The binder covered a long, winding stretch of the surface of FliW, a flagellar assembly factor from Bacillota. That surface was made up largely of strands and the loops between them, with hydrophobic patches, accessible backbone edges and scattered charged side chains.

The target sequence was: MKVKTTRFGVLEIDEKQIINFPRGIPGFENLRRFCILPVEGTENMQWLQAVEEPAVALLVIDPFKYFRGYTCNVPDQYIEELDIRDPAEALVLTTITVPRDNPAATTANLVAPIIINTRLNQARQVILNNSPYTTKHRLFPDQKPAPKPKEKVSGGE

The starting design, a minibinder of 66 residues, was: GIVLRDVPAVSSEEYFKRNGFKPVSLDDFDSRAEALSLGDNYKDYESEDFDPKKWLKRLVKLLRKR

Backbone model:
């Protein structure tokens, strides 16, 4: 099938590669079909492209590659919703936020991973309750960050 | 609940290879495209000199250093 993207033009995507998000993604609840666009030259970064909206795509990474000891204690309600029967069926991706001026200050949203049932190609962004994780884990901790922008009282989330 | 870690879960690399996902090249990236997927920080920026292609290539370089 043809998928329009603002970033890469029209791409030919196999319909079997479409990942269904029955509840969308927070902020894009009406977008229910996504495809993954791996980036040439790196195995560790992908675009999660909306099929229905060419302008919407999220950068995602494999958090286990970069955050040793990362553990997803996925609540039973999501396991049942996604019909995950074996951990080997699950793919875990996290969104990243890349500051415009400083890619070295990139952060990952470890508290809200995207869980994909690879048997059914169904997915959901879940919240890891009672975890030590936040939305802003540094991907490159040895790099000096740029000066922080203004922070709110609740900054550090 | 299920506890997912890199050992019991499928790796992203294995999944993409097994399912025949075609990679995109950053050389084909339209530098005029909106960077909405790059997180909340992009929404706060307006810059006429911002080049998303160069910025993404720098990110890829950082990821490769591991």
């Amino acid at each position: 099938m043809k998928v329009k993207t603002t970033r890469f033009g029209v791409l030919e995507i196999d319909e079997k590669q479409i990942i269904n998000f029955p509840r969308g993604i927070p902020g894009f609840e009406n977008l229910r079909r996504f495809c993954i666009l791996p980036v040439e030259g790196t195995e560790n970064m992908q675009w999660l492209q909306a099929v229905e909206e060419p302008a919407v795509a999220l950068l995602v990474i494999d958090p286990f590659k970069y955050f040793r000891g990362y553990t997803c204690n996925v609540p039973d309600q999501y396991i049942e919703e996604l019909d995950i029967r074996d951990p080997a069926e699950a793919l875990v991706l996290t969104t990243i936020t890349v500051p415009r001026d400083n890619p070295a200050a990139t952060t990952a949203n470890l508290v809200a991973p995207i869980i994909i049932n690879t048997r059914l190609n169904q997915a959901r962004q879940v919240i890891l309750n009672n975890s030590p994780y936040t939305t802003k884990h540094r991907l490159f901790p040895d790099q000096k960050p740029a000066p922080k922008p203004k922070e709110k009282v609740s900054g550090g989330e | 609940g299920i506890v997912l870690r890199d050992v019991p879960a499928v790796s992203s690399e294995e999944y993409f290879k097994r399912n025949g996902f075609k990679p995109v090249s950053l050389d084909d990236f339209d530098s005029r495209a909106e960077a909405l997927s790059l997180g909340d920080n992009y929404k706060d920026y307006e810059s006429e000199d911002f080049d998303p292609k160069k910025w993404l290539k720098r990110l890829v370089k950082l990821l490769r250093k591991r």

The binder wrapped around the target with a short strand, a first helix, a long loop and a second helix. All structures and outcomes here came from computation, and none from an experiment. Each trial was made on the running best, initially the starting design, and its replacements were kept only if the prediction improved.

Trial 1 made the replacement V10→E in the loop before the binder's first helix, where valine had no consistent contact with the target. The predicted effect was inconsequential. Glutamate found no steady partner either, which may explain why the added charge mattered little.

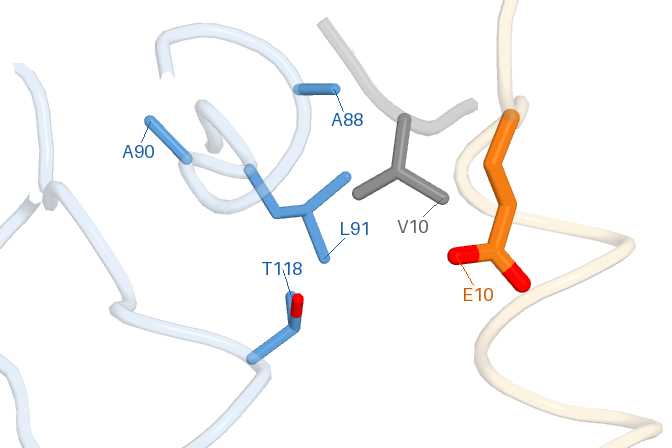
V10→E is shown near target A88, A90, L91 and T118, with the old side chain gray, the new one orange and target residues blue. In every panel, a dashed line is a polar contact in that particular model; the text counts only contacts that most of the models share.

Trial 2 combined I2→W and V3→T in the binder's strand. I2 had paired its backbone with target V74 and rested against I79 and P87, while V3 only grazed target T71, C72 and N73. With both in place, the target was predicted to be engaged about as well as by the running best. Tryptophan lay against target I79, R85, D86 and P87, with a backbone hydrogen bond to D76 replacing the V74 pairing, and threonine met target N73. Binder G1 lost its own bond to D76, so gains and losses may have cancelled.

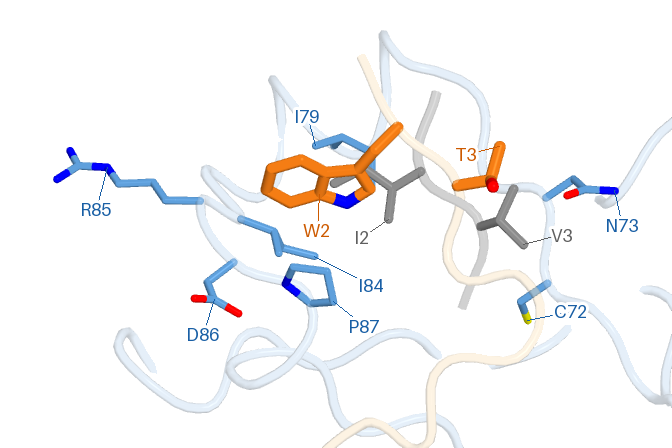
I2→W and V3→T are shown with target N73, I79, R85, D86 and P87.

Trial 3 introduced A33→I in the long loop, where alanine had sat against target R7. Predicted binding after this replacement was reduced. Isoleucine touched target T6 instead, suggesting that a bulky, branched side chain could not sit where the methyl group had.

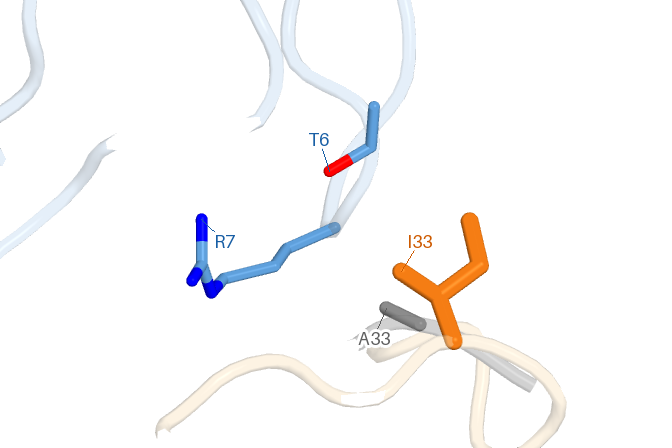
A33→I is shown beside target T6 and R7.

Trial 4 made S37→I farther along the loop, where serine had touched target W47. Carrying it, the binder was expected to bind much like the running best. Isoleucine contacted target R7 and A55 instead, apparently an even exchange.

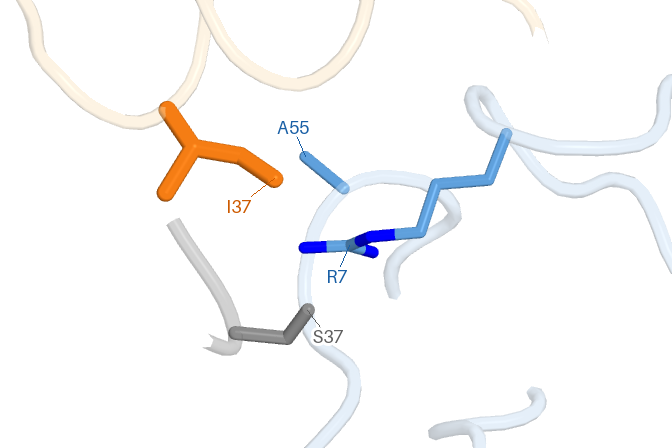
S37→I is shown with target R7 and A55, the old binder overlaid on the new pose.

Trial 5 paired L26→F in the long loop with L56→K in the second helix. The leucines had rested on target V39 and W47, respectively. Together, the replacements seemed to leave predicted affinity far lower, and the binder could no longer be placed reliably. A lysine charge against a hydrophobic patch was one plausible cause and crowding by phenylalanine another, but the trial could not separate them.

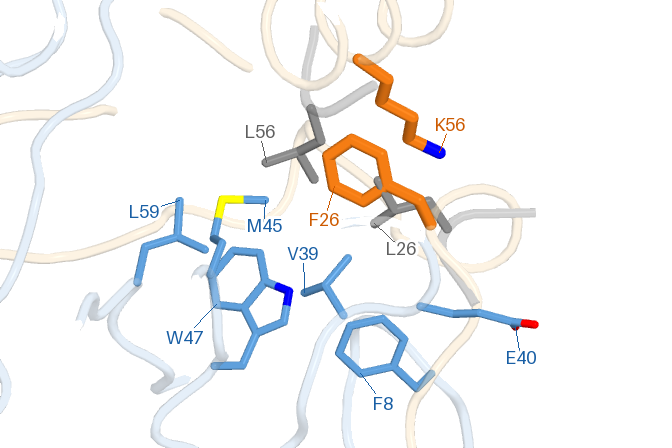
L26→F and L56→K are shown with target F8, V39, M45 and W47.

Trial 6 tested F29→L in the long loop, where the ring had contacted target R7, F8 and W47. The computed verdict was neutral. Leucine retained R7 and F8 without reaching W47, and binder F16 lost contact with target P38. A smaller hydrophobic side chain therefore seemed sufficient here.

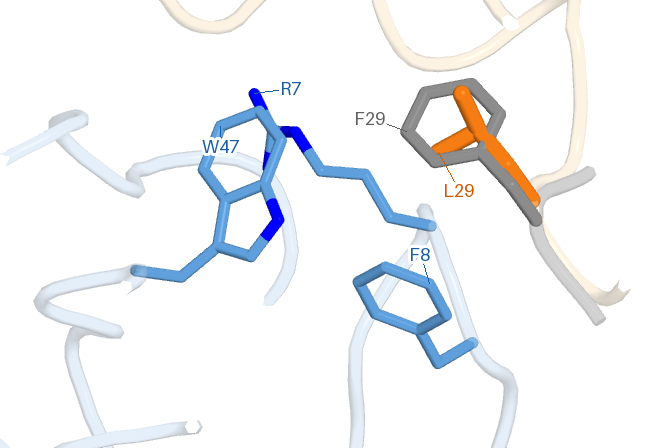
F29→L is shown among target R7, F8 and W47.

Trial 7 made L56→F, changing the second-helix leucine that lay on target W47. With phenylalanine in place, the modelled binder engaged the target about as well as the running best. The ring reached target V39 and M45 as well as W47, while V39 traded its contact with binder L26 for one with binder V24. The patch apparently had room for more hydrophobic bulk without rewarding it.

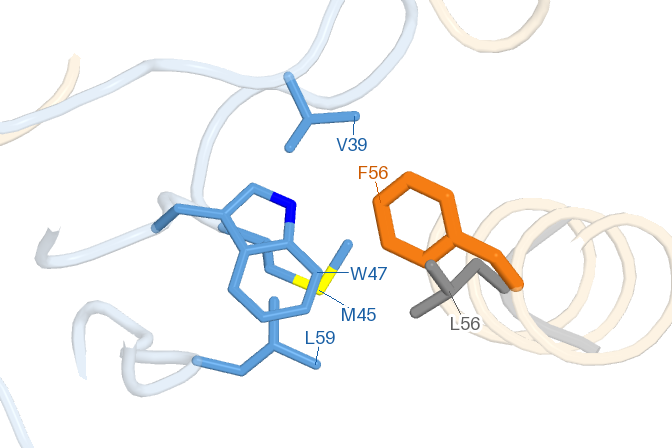
L56→F is shown against target V39, M45 and W47.

Trial 8 joined F21→M, just after the first helix, to L59→R in the second. Binder F21 had touched target Q17, I36 and P38, and binder L59 had nestled among target M45, V98 and F140. Computed binding fell sharply, leaving no trustworthy arrangement of the complex. Burying arginine among nonpolar side chains is usually costly and was the likelier cause, although neither replacement was tested alone.

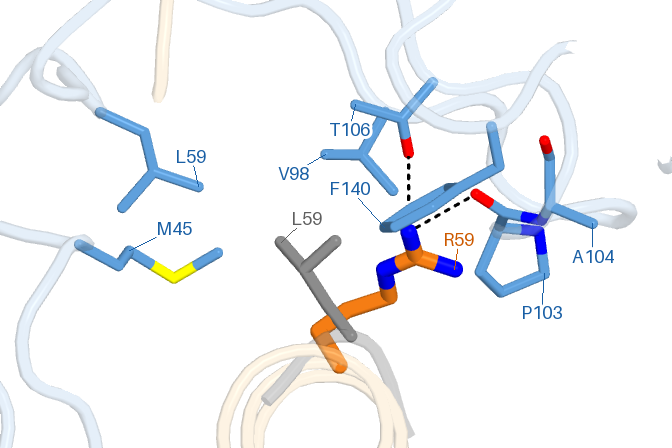
L59→R is shown with target M45, V98, P103 and F140.

Trial 9 placed L63→R near the end of the second helix, where leucine had contacted target M45, Y66, L139 and F140. Carrying arginine, the design was predicted to be a weaker binder than the running best. The new side chain only brushed target G41, F140 and Q143. Binder R64 gained a hydrogen bond to the backbone of target Y66, but this and other gains apparently could not repay the lost hydrophobic packing.

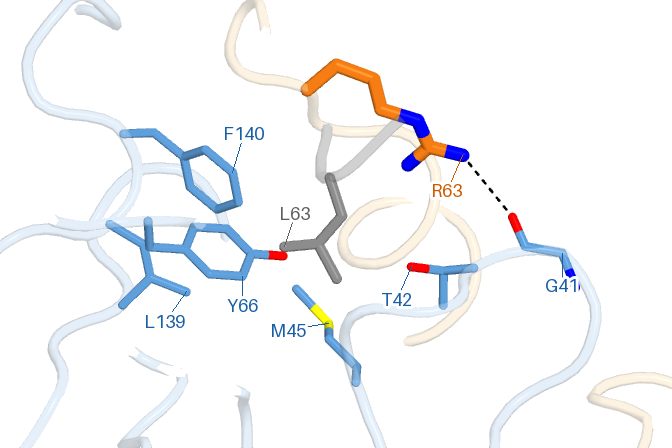
L63→R is shown with target M45, Y66, L139 and F140.

Trial 10 made S47→N in the long loop, where serine had only skimmed target R100. This seemed to leave predicted affinity where it was. Asparagine was just as loosely associated with R100, as might be expected for a polar exchange at the rim of an interface.

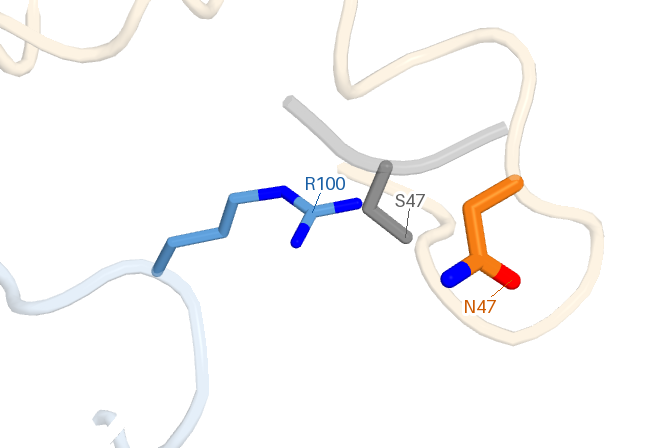
S47→N is shown near target R100, the old binder overlaid on the new pose.

Trial 11 combined S12→L in the first helix with L26→Q in the long loop. Serine had hydrogen-bonded to target D62 through both backbone and side chain, and leucine had touched target V39. The computed verdict was strongly detrimental, and no dependable placement emerged. Leucine could not supply serine's hydroxyl, and glutamine was a more polar neighbour for valine, so either might have been responsible. Both trials that changed binder L26 fared badly, but each included a second replacement.

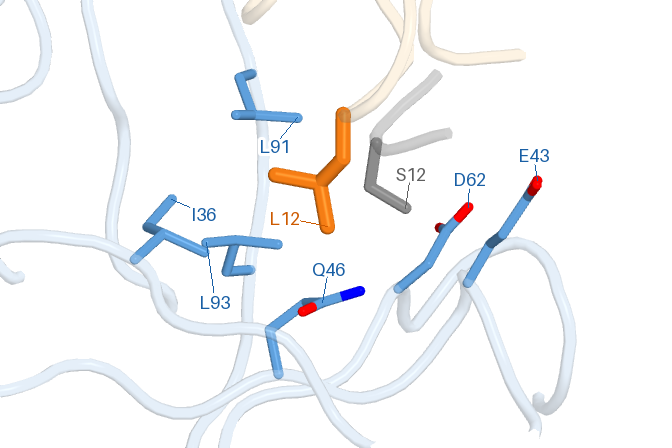
S12→L is shown with target E43, Q46, D62 and L91.

Trial 12 made W55→T in the second helix. Tryptophan had lain against target V98, R100 and P103 and hydrogen-bonded to the backbone of P99 and R100. With threonine in place, the target was predicted to be engaged better, and this variant became the running best. Threonine kept only the P103 contact, but binder R58 gained a hydrogen bond to the backbone of target D101, and binder L59 reached target P103. Removing the large ring may have let the helix settle against this target loop, a reminder that a residue with many contacts need not be the best fit.

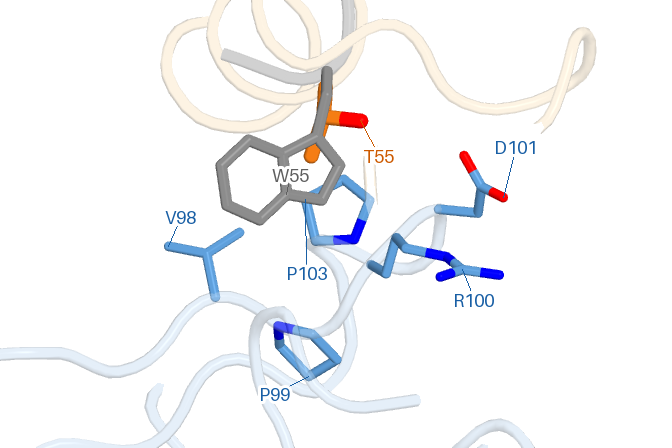
W55→T is shown beside target V98, P99, R100, D101 and P103.

Trial 13 added E13→A in the first helix and A35→V in the long loop. Glutamate had sat against the similarly charged target E43, while binder A35 had no regular partner. Predicted binding improved, and both replacements joined W55→T in the running best. The new alanine still touched target E43, valine reached target W47, and binder S25 gained a hydrogen bond to target E40. Relief of charge repulsion and added hydrophobic contact were both reasonable explanations, with neither isolated.

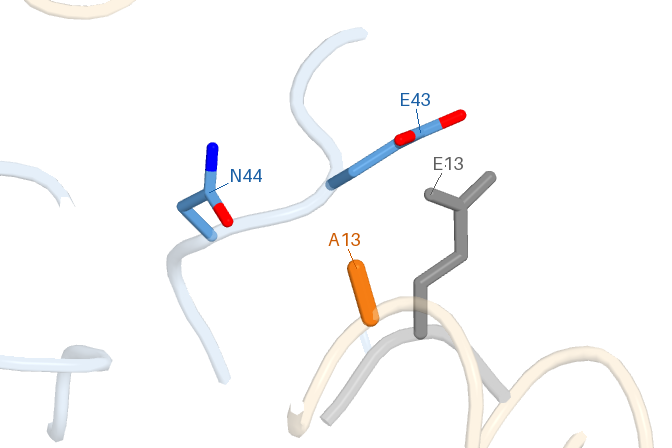
E13→A is shown next to target E43 and N44.

Trial 14 paired two loop replacements, R5→M and S25→D. Arginine had leaned on target T71, and serine had hydrogen-bonded to target E40. Carrying both, the binder was expected to be no different from the running best. Methionine only grazed target F64 and Y70, and aspartate lost the hydrogen bond, remaining loosely near target F8 and E40. The original contacts therefore seemed to contribute little.

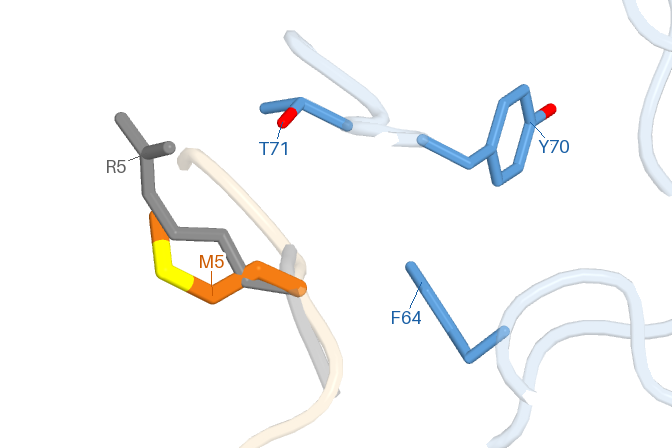
R5→M is shown with target F64, Y70 and T71.

Trial 15 applied L63→R to the updated running best, in which leucine still met target M45, Y66, L139 and F140. It appeared to leave predicted affinity lower once again. Arginine made only glancing contact with target F140 and Q143, and a new salt bridge between binder D6 and target K65 did not compensate. The same result in two backgrounds strengthened the inference that this patch preferred a hydrophobic side chain.

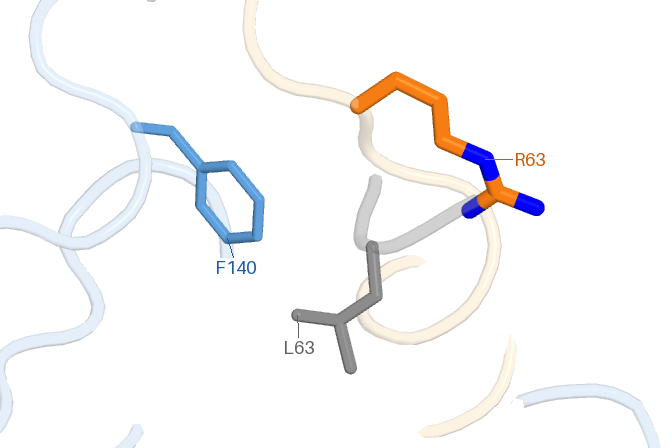
L63→R is shown near target F140, the old binder overlaid on the new pose.

Trial 16 made L4→V in the binder's strand. Leucine had paired its backbone with target C72 and fitted among target V74, P87, A90, V92 and I115. The predicted effect was negligible. Yet valine lost that pairing and scarcely reached target T71, C72 and P87. A distant salt bridge appeared between binder K17 and target E43, but the contacts did not clearly explain why so much could be given up.

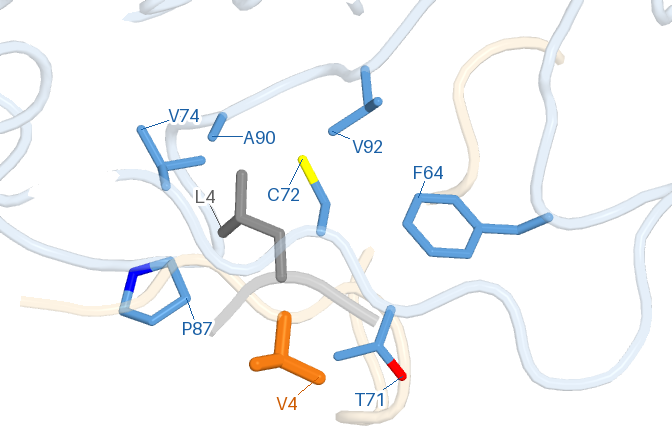
L4→V is shown with target C72, V74, P87, A90 and V92.

Trial 17 combined V35→L in the long loop with L59→W in the second helix. Valine had touched target W47, and binder L59 had contacted target M45, V98, P103 and F140. With both in place, modelled engagement was far worse than for the running best. The new leucine kept W47, while tryptophan added target I61, I96, T106 and L139, including a hydrogen bond to T106. However, binder T55 lost target P103, and binder S25 lost its bond to target E40. The large ring may have displaced the helix, although a contribution from V35→L could not be excluded.

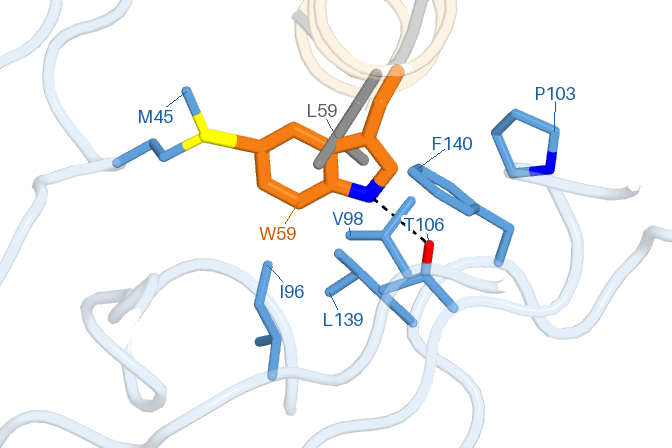
L59→W is shown among target M45, I96, V98, T106 and F140.

Trial 18 tested L4→W at the strand leucine that paired with target C72 and occupied the patch around V74, P87 and V92. Predicted binding was essentially unchanged. Tryptophan preserved the backbone pairing and most of the packing, gaining target F64 and C72 while losing I115. Taken with the valine result, this suggested that side-chain size mattered little here.

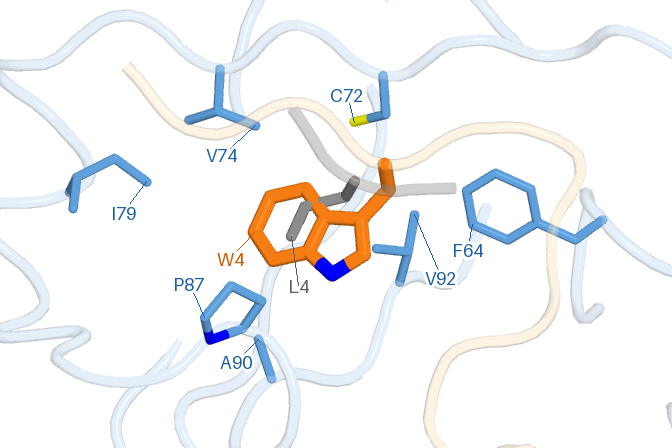
L4→W is shown with target F64, C72, V74, P87 and V92.

Trial 19 made F21→L just after the first helix, where phenylalanine had rested on target Q17, I36 and P38. Carrying leucine, the design was predicted to be a stronger binder, and it became the running best. Leucine kept the same partners. Elsewhere, binder Y15 reached target I36, the backbone of binder S12 bonded to target D62, and binder D6 formed a salt bridge with target K65, while binder F16 and G20 lost contacts with target L91 and Q17, respectively. The smaller side chain may have allowed the neighbouring helix to seat more comfortably.

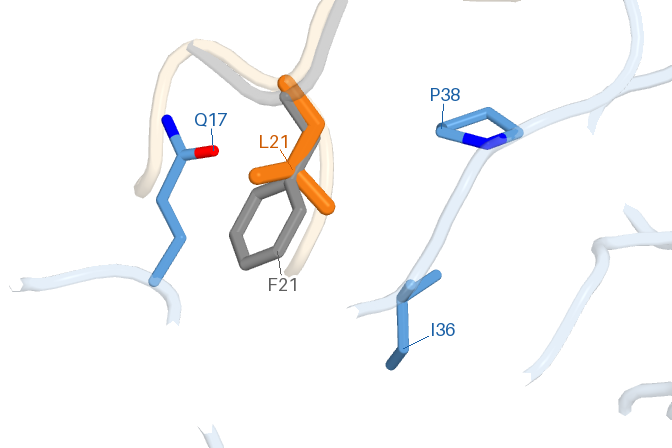
F21→L is shown against target Q17, I36 and P38.

The overall best design carried E13→A, F21→L, A35→V and W55→T. It was predicted to bind far better than the starting design, and its interface was modelled with confidence.

Its sequence was: GIVLRDVPAVSSAEYFKRNGLKPVSLDDFDSRAEVLSLGDNYKDYESEDFDPKKTLKRLVKLLRKR

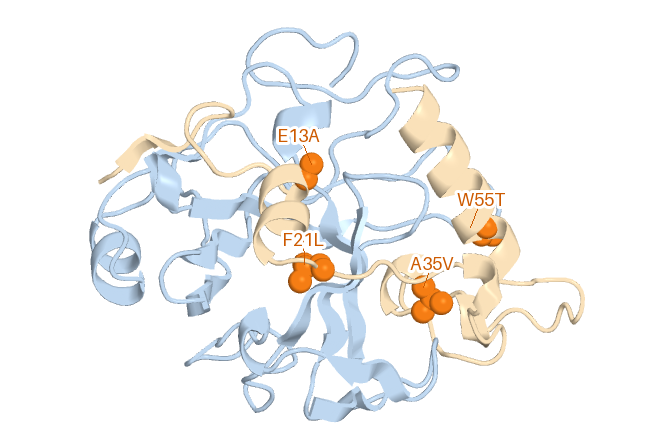
The whole final complex is shown with the target pale blue, the binder pale orange and the side chains that differ from the start as orange spheres.

The predictions favored a hydrophobic face on the binder's second helix, with L59 and L63 against the target patch around M45 and F140. The evidence was clearest at position 63, where arginine alone was harmful twice. Arginine or tryptophan at 59 and lysine at 56 also looked best avoided, although each was tried only alongside another replacement. Binder position 56 accepted either leucine or phenylalanine against target W47.

Elsewhere, the predictions favored modest side chains on the binder: threonine over tryptophan at 55 beside target P103, leucine over phenylalanine at 21 beside target I36 and P38, and alanine over isoleucine at 33 beside target R7. Alanine at 13, which removed a negative charge next to target E43, was favored together with valine at 35 on target W47. Keeping binder S12 for its hydrogen bonds to target D62 and binder L26 for its contact with target V39 seemed prudent, though their separate contributions remained unknown.

The final model was also held by backbone pairing from binder I2 and L4 to target V74 and C72, and from binder V24 to target P38 and E40, with the untested aromatic residues Y15 and F16 of the binder covering target I36. Binder positions 4 and 29 tolerated other hydrophobic residues. Overall, the predictions favored side chains that fitted the available space, with no charges pushed into hydrophobic patches, and they did not reward extra contacts for their own sake.